Side-chain replacements in an antibody Fv against a bacterial ABM domain-containing protein

The target was a bacterial ABM domain-containing protein: MSQFAIFVTIKLKPGNTDAFRALILENAEAAIRDEEVCQQFQVLNDESDPDTFFFYEVYTDAAGLDKHRETPHYQKYIAASDAMIADRNIQRCTLDAVNLKG

The starting Fv, with its heavy and light chains each numbered sequentially, was: VH: QVQLVQSGAEVKKPGASVKVSCKAFGYGVTMAIIHWVRQAPGQGLEWVGWIELGKGETNYAQKFQGRVTMTRDTSISTAYMELSRLRSDDTAVYYCARPLGWDHGDTNLPYWGQGTMVTVSS VL: DIQMTQSPSSVSASVGDRVTIACRASQSINNQLNWYQQRPGKAPQLLIYAASNLKSGVPSRFSGSGSGTDFTLTINSLQPEDFATYYCQQGDEDPLTFGGGTKLEIK

Predicted complex (target, then binder):
Amino acid sequence: MSQFAIFVTIKLKPGNTDAFRALILENAEAAIRDEEVCQQFQVLNDESDPDTFFFYEVYTDAAGLDKHRETPHYQKYIAASDAMIADRNIQRCTLDAVNLKG
Amino acid sequence: QVQLVQSGAEVKKPGASVKVSCKAFGYGVTMAIIHWVRQAPGQGLEWVGWIELGKGETNYAQKFQGRVTMTRDTSISTAYMELSRLRSDDTAVYYCARPLGWDHGDTNLPYWGQGTMVTVSS
Amino acid sequence: DIQMTQSPSSVSASVGDRVTIACRASQSINNQLNWYQQRPGKAPQLLIYAASNLKSGVPSRFSGSGSGTDFTLTINSLQPEDFATYYCQQGDEDPLTFGGGTKLEIK
């Protein structure tokens, strides 16, 4: 049974990097803590462009993303961050393999 | 809280045009996708198309190509649907609706406007 | 376009009954099937998404099942507020298409 993954790219309007980081880290922590369906939530910041972020999120199935979007922590994150974002993109993926050390 | 508020009822003659508005409130509105769905009296639901508020991209059902135009005004978070060359069988309640998310993979519609009755009669 | 065939077109039932509504797609839509309830004079309300997932706040007496082409909405222990018309909708491809509706009348 393949899990569902998404890869999100966020491009910020200038001057929002620190505030946005705080918002997304809070959302990611809450997703892992509070949502059974959220298996991973990795937050990445582009070394060459501090105003670009990537998220790698893994859910038990695609409905997991819908459930995530219904949560209070997601809604708080979107409400606060919507005006900071210049562009965003998402790729919806089947998770074919997980390769972790250990 | 996400809310969609539509313009009021319209009465039109055949051959005229109607423009219905849908104002979006709440989170995620700047890049929301607004779908338009109509329902003739006593009938089922019929998808008209969608517009992205962010980029203004549109997609229309083939039945409405050439007669429907969807636009938006990002400064007031409002989508518009204009239907031209009206016929009596365009009489319907016109709904706007949106998903929770901001991408096209999200095709369930949890949020609906209250509906706008458009009556086309001679 | 994907055609959605819904049956029955209407059903009468009593409070406490179990009601089942069927929806068939003209081609596989995997699990991209949503169910809506519409009360008279009101906009549709999402009940179930992705065939079987209850929208937050929807009573557990509602359930959905199916995949591919054949889908079912079940209402266990029917309540008076469940009087409404029910629609299925495929979300697999544009144009989004709806079933013809099932009017549920409570005796």

All structures and binding effects described here were predicted by computation, and none was measured.

Trial 1 introduced heavy L100P/W102Q/D106H and light K55S into the starting design, the initial template. Predicted binding was greatly reduced. In the template, heavy L100 lay against target R69 and E70, and heavy W102 covered target V8, R88, N89 and I90. Salt bridges joined heavy D106 to target R69 and light K55 to target E70. The variant could not be placed reliably on the target. Removing large nonpolar side chains from CDR-H3 was a plausible cause, but no single replacement could be blamed, and none was kept.

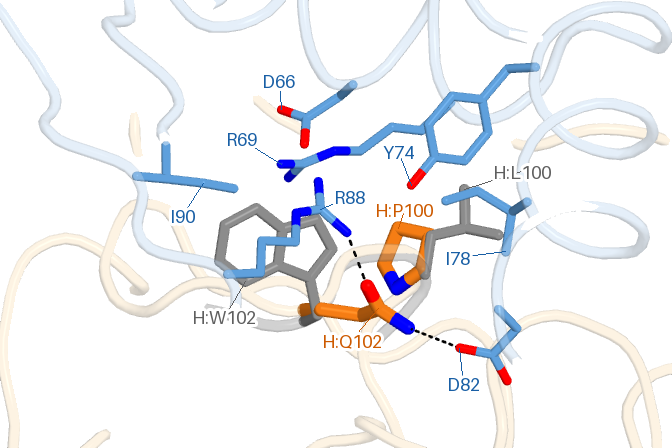
Heavy L100P/W102Q near target D66, R69, Y74, R88 and I90, with old side chains in gray, new ones in orange and target residues in blue. Each close-up shows one of several predicted models, with close polar atoms joined by dashes; the text counts only contacts that most of the models share.

Trial 2 made the replacement light K55L in CDR-L2, and predicted binding improved. The lysine had both rested against target E70 and formed a salt bridge with it. Leucine kept the contact without the charge pairing, while new contacts appeared between heavy L100 and target D66 and between light Y49 and target E70. An exposed salt bridge often yields little once the cost of shedding water is paid, so closer packing probably outweighed its loss. This variant became the template.

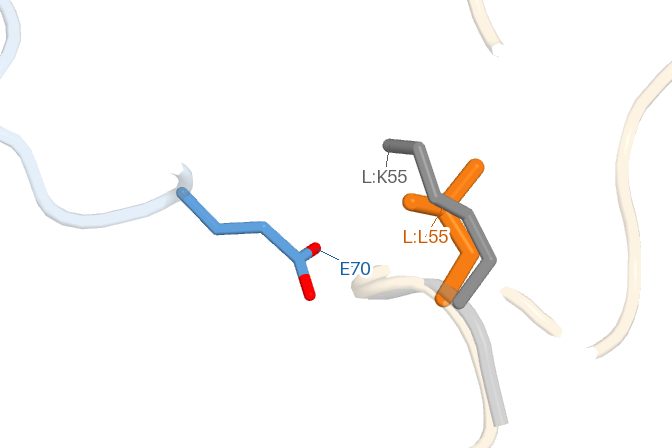
Light K55L beside target E70.

Trial 3 combined heavy Y27L with light Y49I/N53P/S56T. Predicted binding fell sharply. Heavy L27 still met target Q75, I78 and A79 but lacked the tyrosine's hydrogen bond to Q75. Light I49 retained target D66 and lost E70, light P53 gave up a hydrogen bond and packing with target K67, and light T56 only grazed target E70, where serine had made a backbone hydrogen bond. The backbone hydrogen bond between heavy T30 and target D82 also disappeared. These scattered losses probably added up, despite new contacts from heavy N108 and light A50, and the template stood.

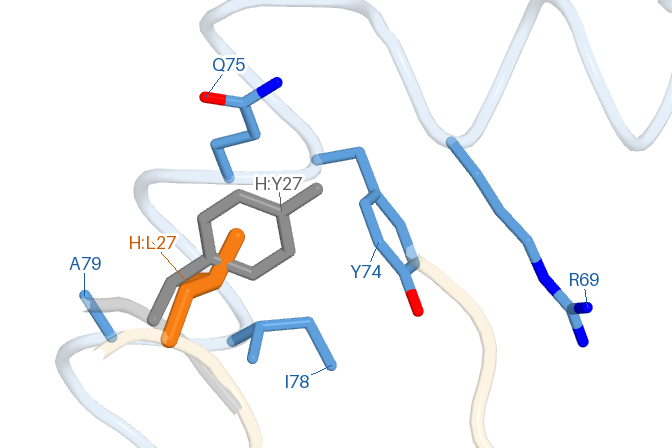
Heavy Y27L with target R69, Y74, Q75, I78 and A79.

In trial 4, heavy Y27L/T30K/M31Y/D103Q greatly reduced predicted binding. In the template, heavy Y27 and T30 hydrogen-bonded to target Q75 and D82, respectively, and heavy M31 touched target I85 and R88. Heavy D103 formed salt bridges with target R69 and R92, which a neutral glutamine could not reproduce. That loss may have mattered, but the variant gave no dependable model of the complex and the effects could not be separated. The set was discarded.

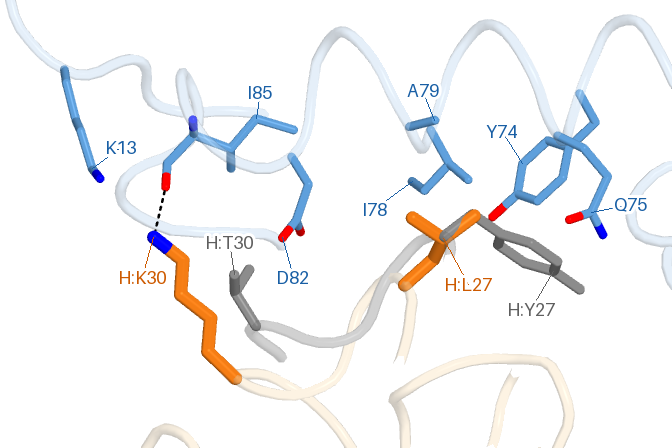
Heavy Y27L/T30K with target Q75, I78, A79, D82 and I85.

Trial 5 tested heavy M31F in CDR-H1, which left predicted binding essentially unchanged. Phenylalanine lay against target I85 and R88, as methionine had. Either nonpolar side chain apparently served beside the isoleucine and the long arginine side chain, so the template retained methionine.

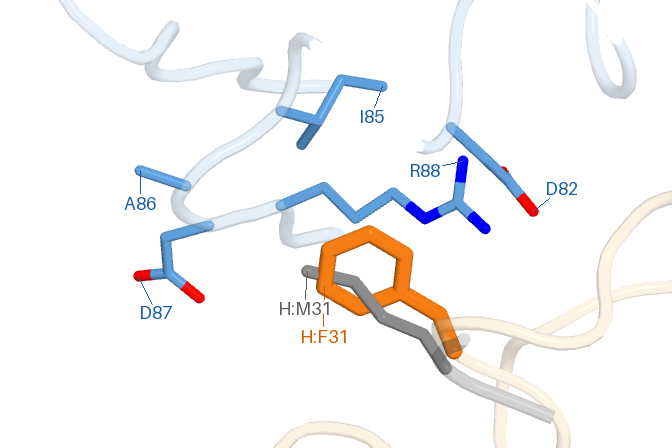
Heavy M31F with target D82, I85, A86, D87 and R88.

Trial 6 made heavy Y27V, and predicted binding was reduced. Valine contacted the same helical target residues, Q75, I78 and A79, but could not hydrogen-bond to Q75 through its side chain. A small branched side chain probably also covered this patch less fully than a broad ring, although the trial did not distinguish the ring from its hydroxyl. Tyrosine stayed.

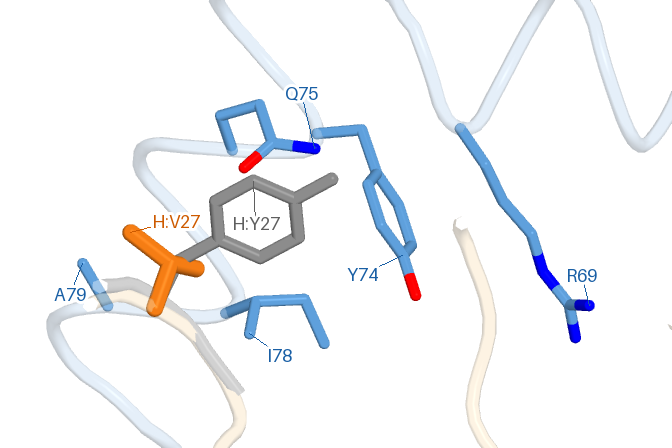
Heavy Y27V with target R69, Y74, Q75, I78 and A79.

With heavy G101K in trial 7, predicted binding dropped steeply. The glycine sat in CDR-H3 between heavy L100 and W102 and made only glancing contact with target R69 and Y74. No trustworthy arrangement emerged for the lysine variant. The position may have lacked room for a long side chain, needed glycine's backbone freedom, or disfavored a positive charge near target R69. The template kept glycine.

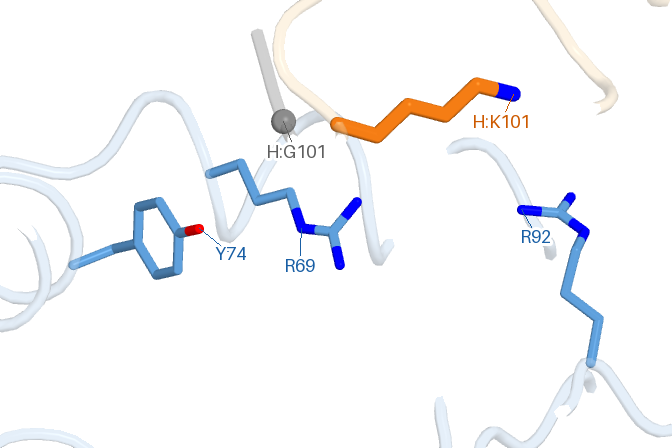
Heavy G101K with target R69, Y74 and R92.

Trial 8 examined the framework replacement light Y49W. The result was a large reduction in predicted binding. Tyrosine had rested against target D66 and E70 and hydrogen-bonded to E70. The variant's placement was too uncertain for contacts to be assigned, but tryptophan's larger ring and missing hydroxyl may have suited this helix surface poorly. It was not adopted.

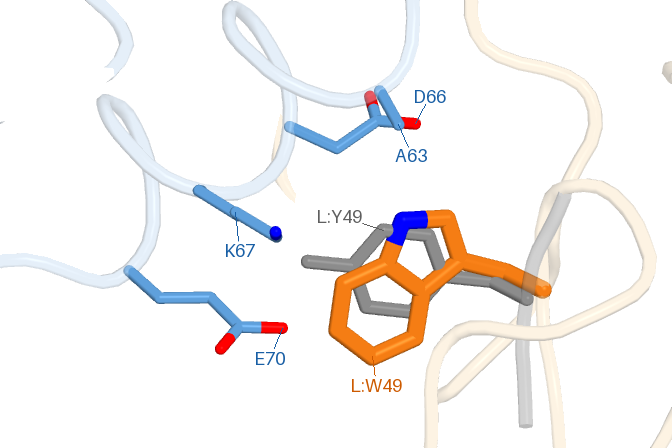
Light Y49W with target A63, D66, K67 and E70.

In trial 9, heavy Y111W left predicted binding about the same. This tyrosine at the end of CDR-H3 had only brushed target Q75, and tryptophan made no lasting target contact, as might be expected of a peripheral position. A hydrogen bond appeared between heavy N108 and target D66 without evident benefit, and the template was retained.

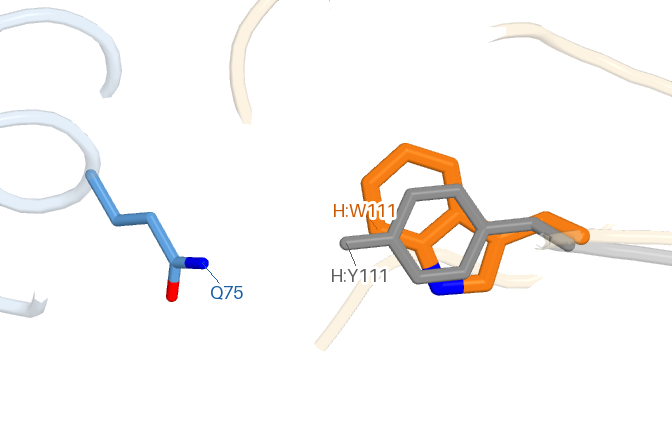
Heavy Y111W near target Q75.

Trial 10 introduced heavy D106S in CDR-H3 and improved predicted binding. The aspartate had formed a salt bridge with target R69, but it also held a negative charge close to target D66. Serine made only faint contact with target D66, R69 and R92. Relief from repulsion seemed to be worth more than the salt bridge, suggesting that a small neutral side chain suited this patch of mixed charges. Heavy D106S joined light K55L in the template.

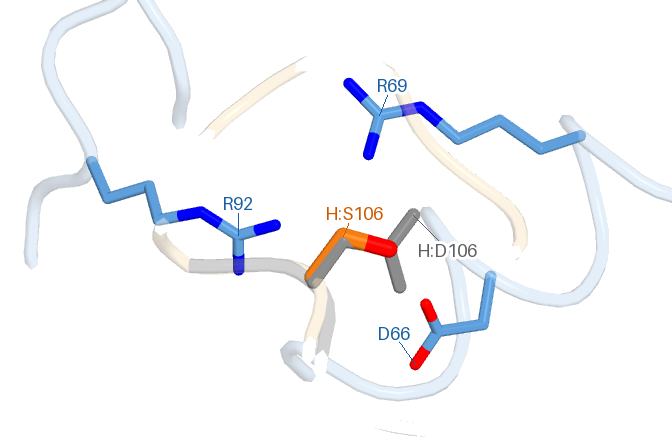
Heavy D106S with target D66, R69 and R92.

Trial 11 brought together heavy Y27L/G105R and light Y49S/S56D. Predicted binding was much reduced. Heavy L27 again lacked the hydrogen bond to target Q75, while heavy R105 lay against target R92, which glycine had scarcely reached. Light S49 lost hold of target D66 and E70, and light D56 put a negative charge beside E70 in place of a backbone hydrogen bond. Light L55 also parted from that glutamate. Disruption around target E70 was a likely contributor, though no replacement was isolated. None was carried forward.

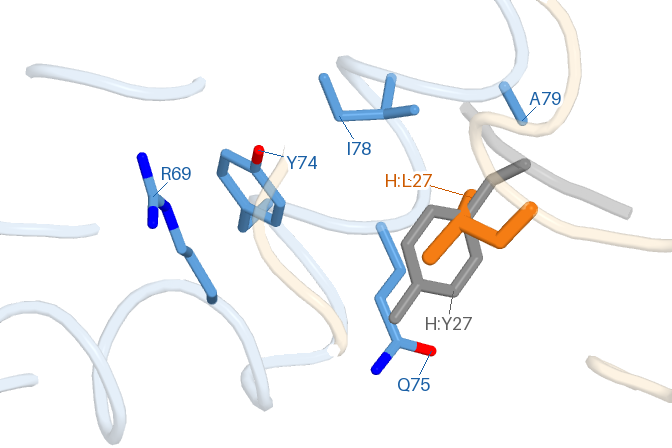
Heavy Y27L alongside target R69, Y74, Q75, I78 and A79.

Trial 12 tested light D94Y in CDR-L3, with no appreciable change in predicted binding. Neither side chain touched the target consistently, which probably explained the tolerance for so different a residue. Elsewhere, heavy N108 gained a hydrogen bond to target D66 and heavy L100 lost contact with target R69. The template remained as it was.

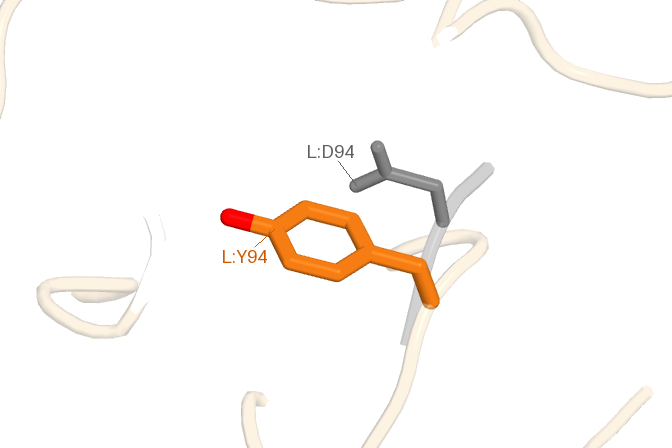
Light D94Y, with no target residue near enough to be drawn.

In trial 13, light Y49A greatly reduced predicted binding. Alanine kept none of the tyrosine's contacts with target D66 and E70. Its neighbors suffered too: light N53 lost its hydrogen bond to target K67, and light L55 and S56 lost their packing and backbone hydrogen bond, respectively, with target E70. The tyrosine therefore seemed to help seat CDR-L2 against the helix, and it was retained.

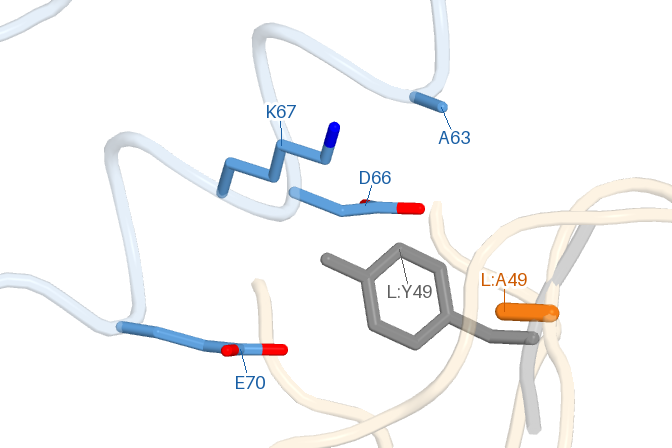
Light Y49A with target A63, D66, K67 and E70.

Trial 14 made heavy V29Y, and predicted binding was effectively unchanged. Both side chains only skimmed target D82. Heavy Y27 lost its hydrogen bond to target Q75 without an evident penalty, which hinted that the reduction in trial 6 owed more to the missing ring than to the missing hydroxyl. The template kept valine.

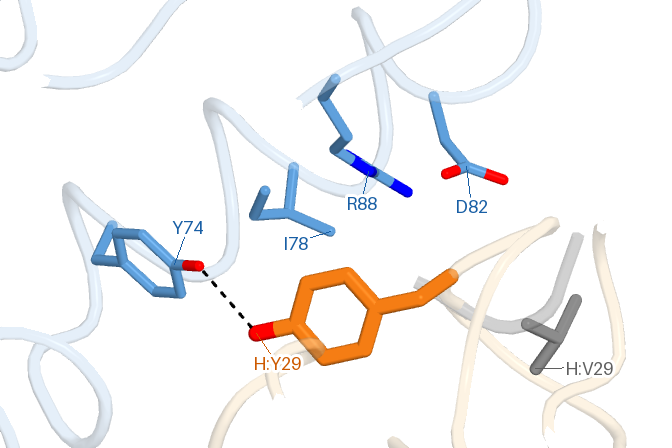
Heavy V29Y with target Y74, I78, D82 and R88.

Trial 15 repeated light Y49W, now on the template carrying heavy D106S. Predicted binding again fell sharply. This time tryptophan could be placed, against target A63, D66 and K67, but it lacked the tyrosine's packing and hydrogen bond with target E70. Light L55 also lost E70, and heavy L100 lost target R69. New hydrogen bonds from heavy S106 and N108 to target D66 did not compensate. With both smaller and larger residues faring badly, the position appeared to need tyrosine's particular fit, and the template stood.

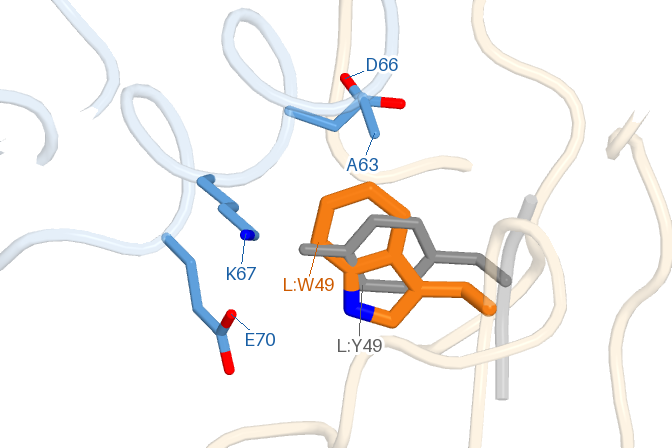
Light Y49W alongside target A63, D66, K67 and E70.

Trial 16 combined heavy M31F/P99G/Y111F with light D94Y. Predicted binding improved. Heavy M31 had contacted only target R88 in this template, whereas phenylalanine reached I85, D87 and R88. Heavy G99, heavy F111 and light Y94 made no persistent target contact. Nearby, heavy W102 gained contact with target V8, and heavy S106 gained hydrogen bonds to target D66 and R69. Exchanging proline for glycine may have let CDR-H3 settle differently, but that replacement was never tested alone, and heavy M31F and light D94Y had each been neutral singly. The gain belonged to the set, which entered the template whole.

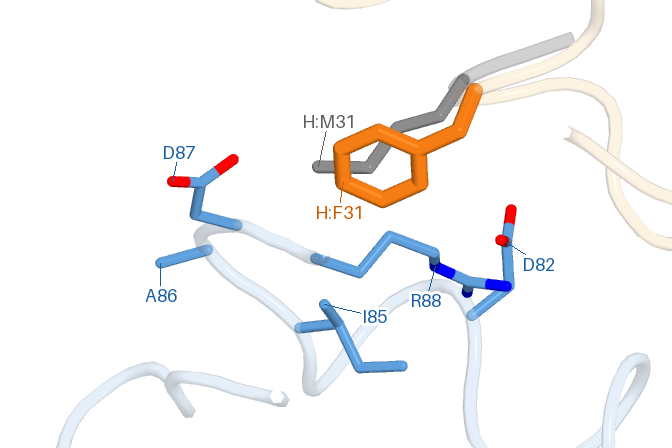
Heavy M31F alongside target D82, I85, A86, D87 and R88.

In trial 17, heavy S106R reduced predicted binding. The serine had by now formed hydrogen bonds with target D66, R69 and R92, whereas arginine found no stable contact. Its length and its positive charge near the target arginines probably kept it out of the site. As with aspartate, a charge that complemented one neighbor would have opposed another. Serine was kept.

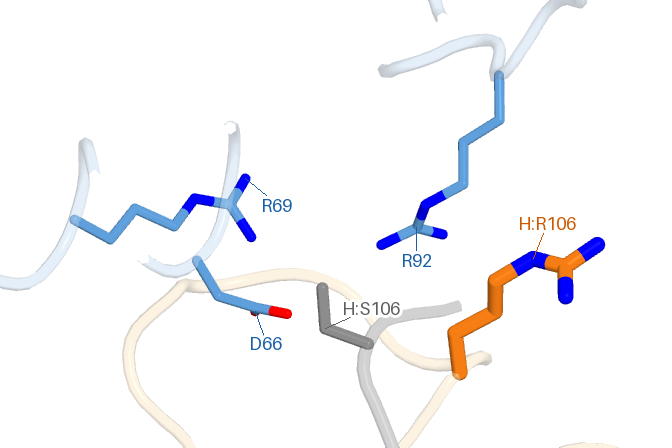
Heavy S106R with target D66, R69 and R92.

The best design overall came from trial 16 and carried heavy M31F/P99G/D106S/Y111F and light K55L/D94Y. Its predicted binding was greatly improved over the start, and its interface was modelled with confidence. Its sequence was: VH: QVQLVQSGAEVKKPGASVKVSCKAFGYGVTFAIIHWVRQAPGQGLEWVGWIELGKGETNYAQKFQGRVTMTRDTSISTAYMELSRLRSDDTAVYYCARGLGWDHGSTNLPFWGQGTMVTVSS VL: DIQMTQSPSSVSASVGDRVTIACRASQSINNQLNWYQQRPGKAPQLLIYAASNLLSGVPSRFSGSGSGTDFTLTINSLQPEDFATYYCQQGDEYPLTFGGGTKLEIK

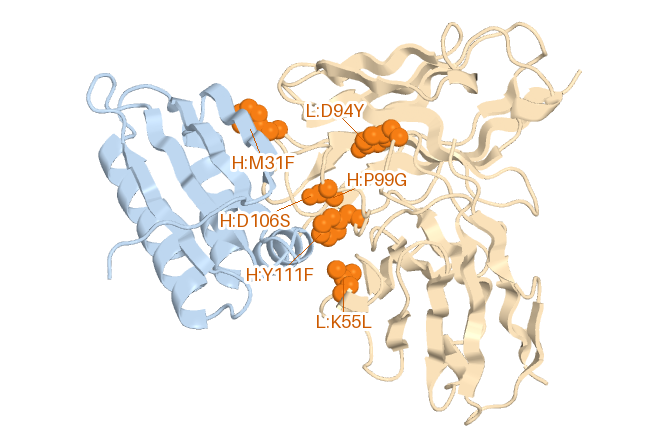
The whole final complex, with the target in pale blue, the binder in pale orange and side chains that differ from the start as orange spheres.

Taken together, the predictions favored tyrosine at light 49 against target A63, D66, K67 and E70, supported by leucine rather than lysine at light 55 and by hydrogen bonds from light N53 and S56. They also favored a tyrosine ring at heavy 27 over target Q75, I78 and A79, glycine at heavy 101, and a small, neutral hydrogen-bonding residue at heavy 106 among target D66, R69 and R92.

The best model also relied on nonpolar bulk from heavy L100 against the target helix and from heavy W102 against the strands, with acidic heavy D103 pairing with target R69 and R92 and heavy T30 hydrogen-bonding to target D82. These positions were replaced only in groups, so their individual importance remained an inference. Heavy K55 paired with target D87 and heavy N108 hydrogen-bonded to target D66, but neither was varied. Heavy 31 accepted methionine or phenylalanine, and heavy 29, heavy 111 and light 94 tolerated the aromatic replacements tried. The predictions argued against resizing light Y49, shrinking heavy Y27, placing lysine at heavy 101 or either charge at heavy 106, and making combinations that loosened the light chain's hold on target E70.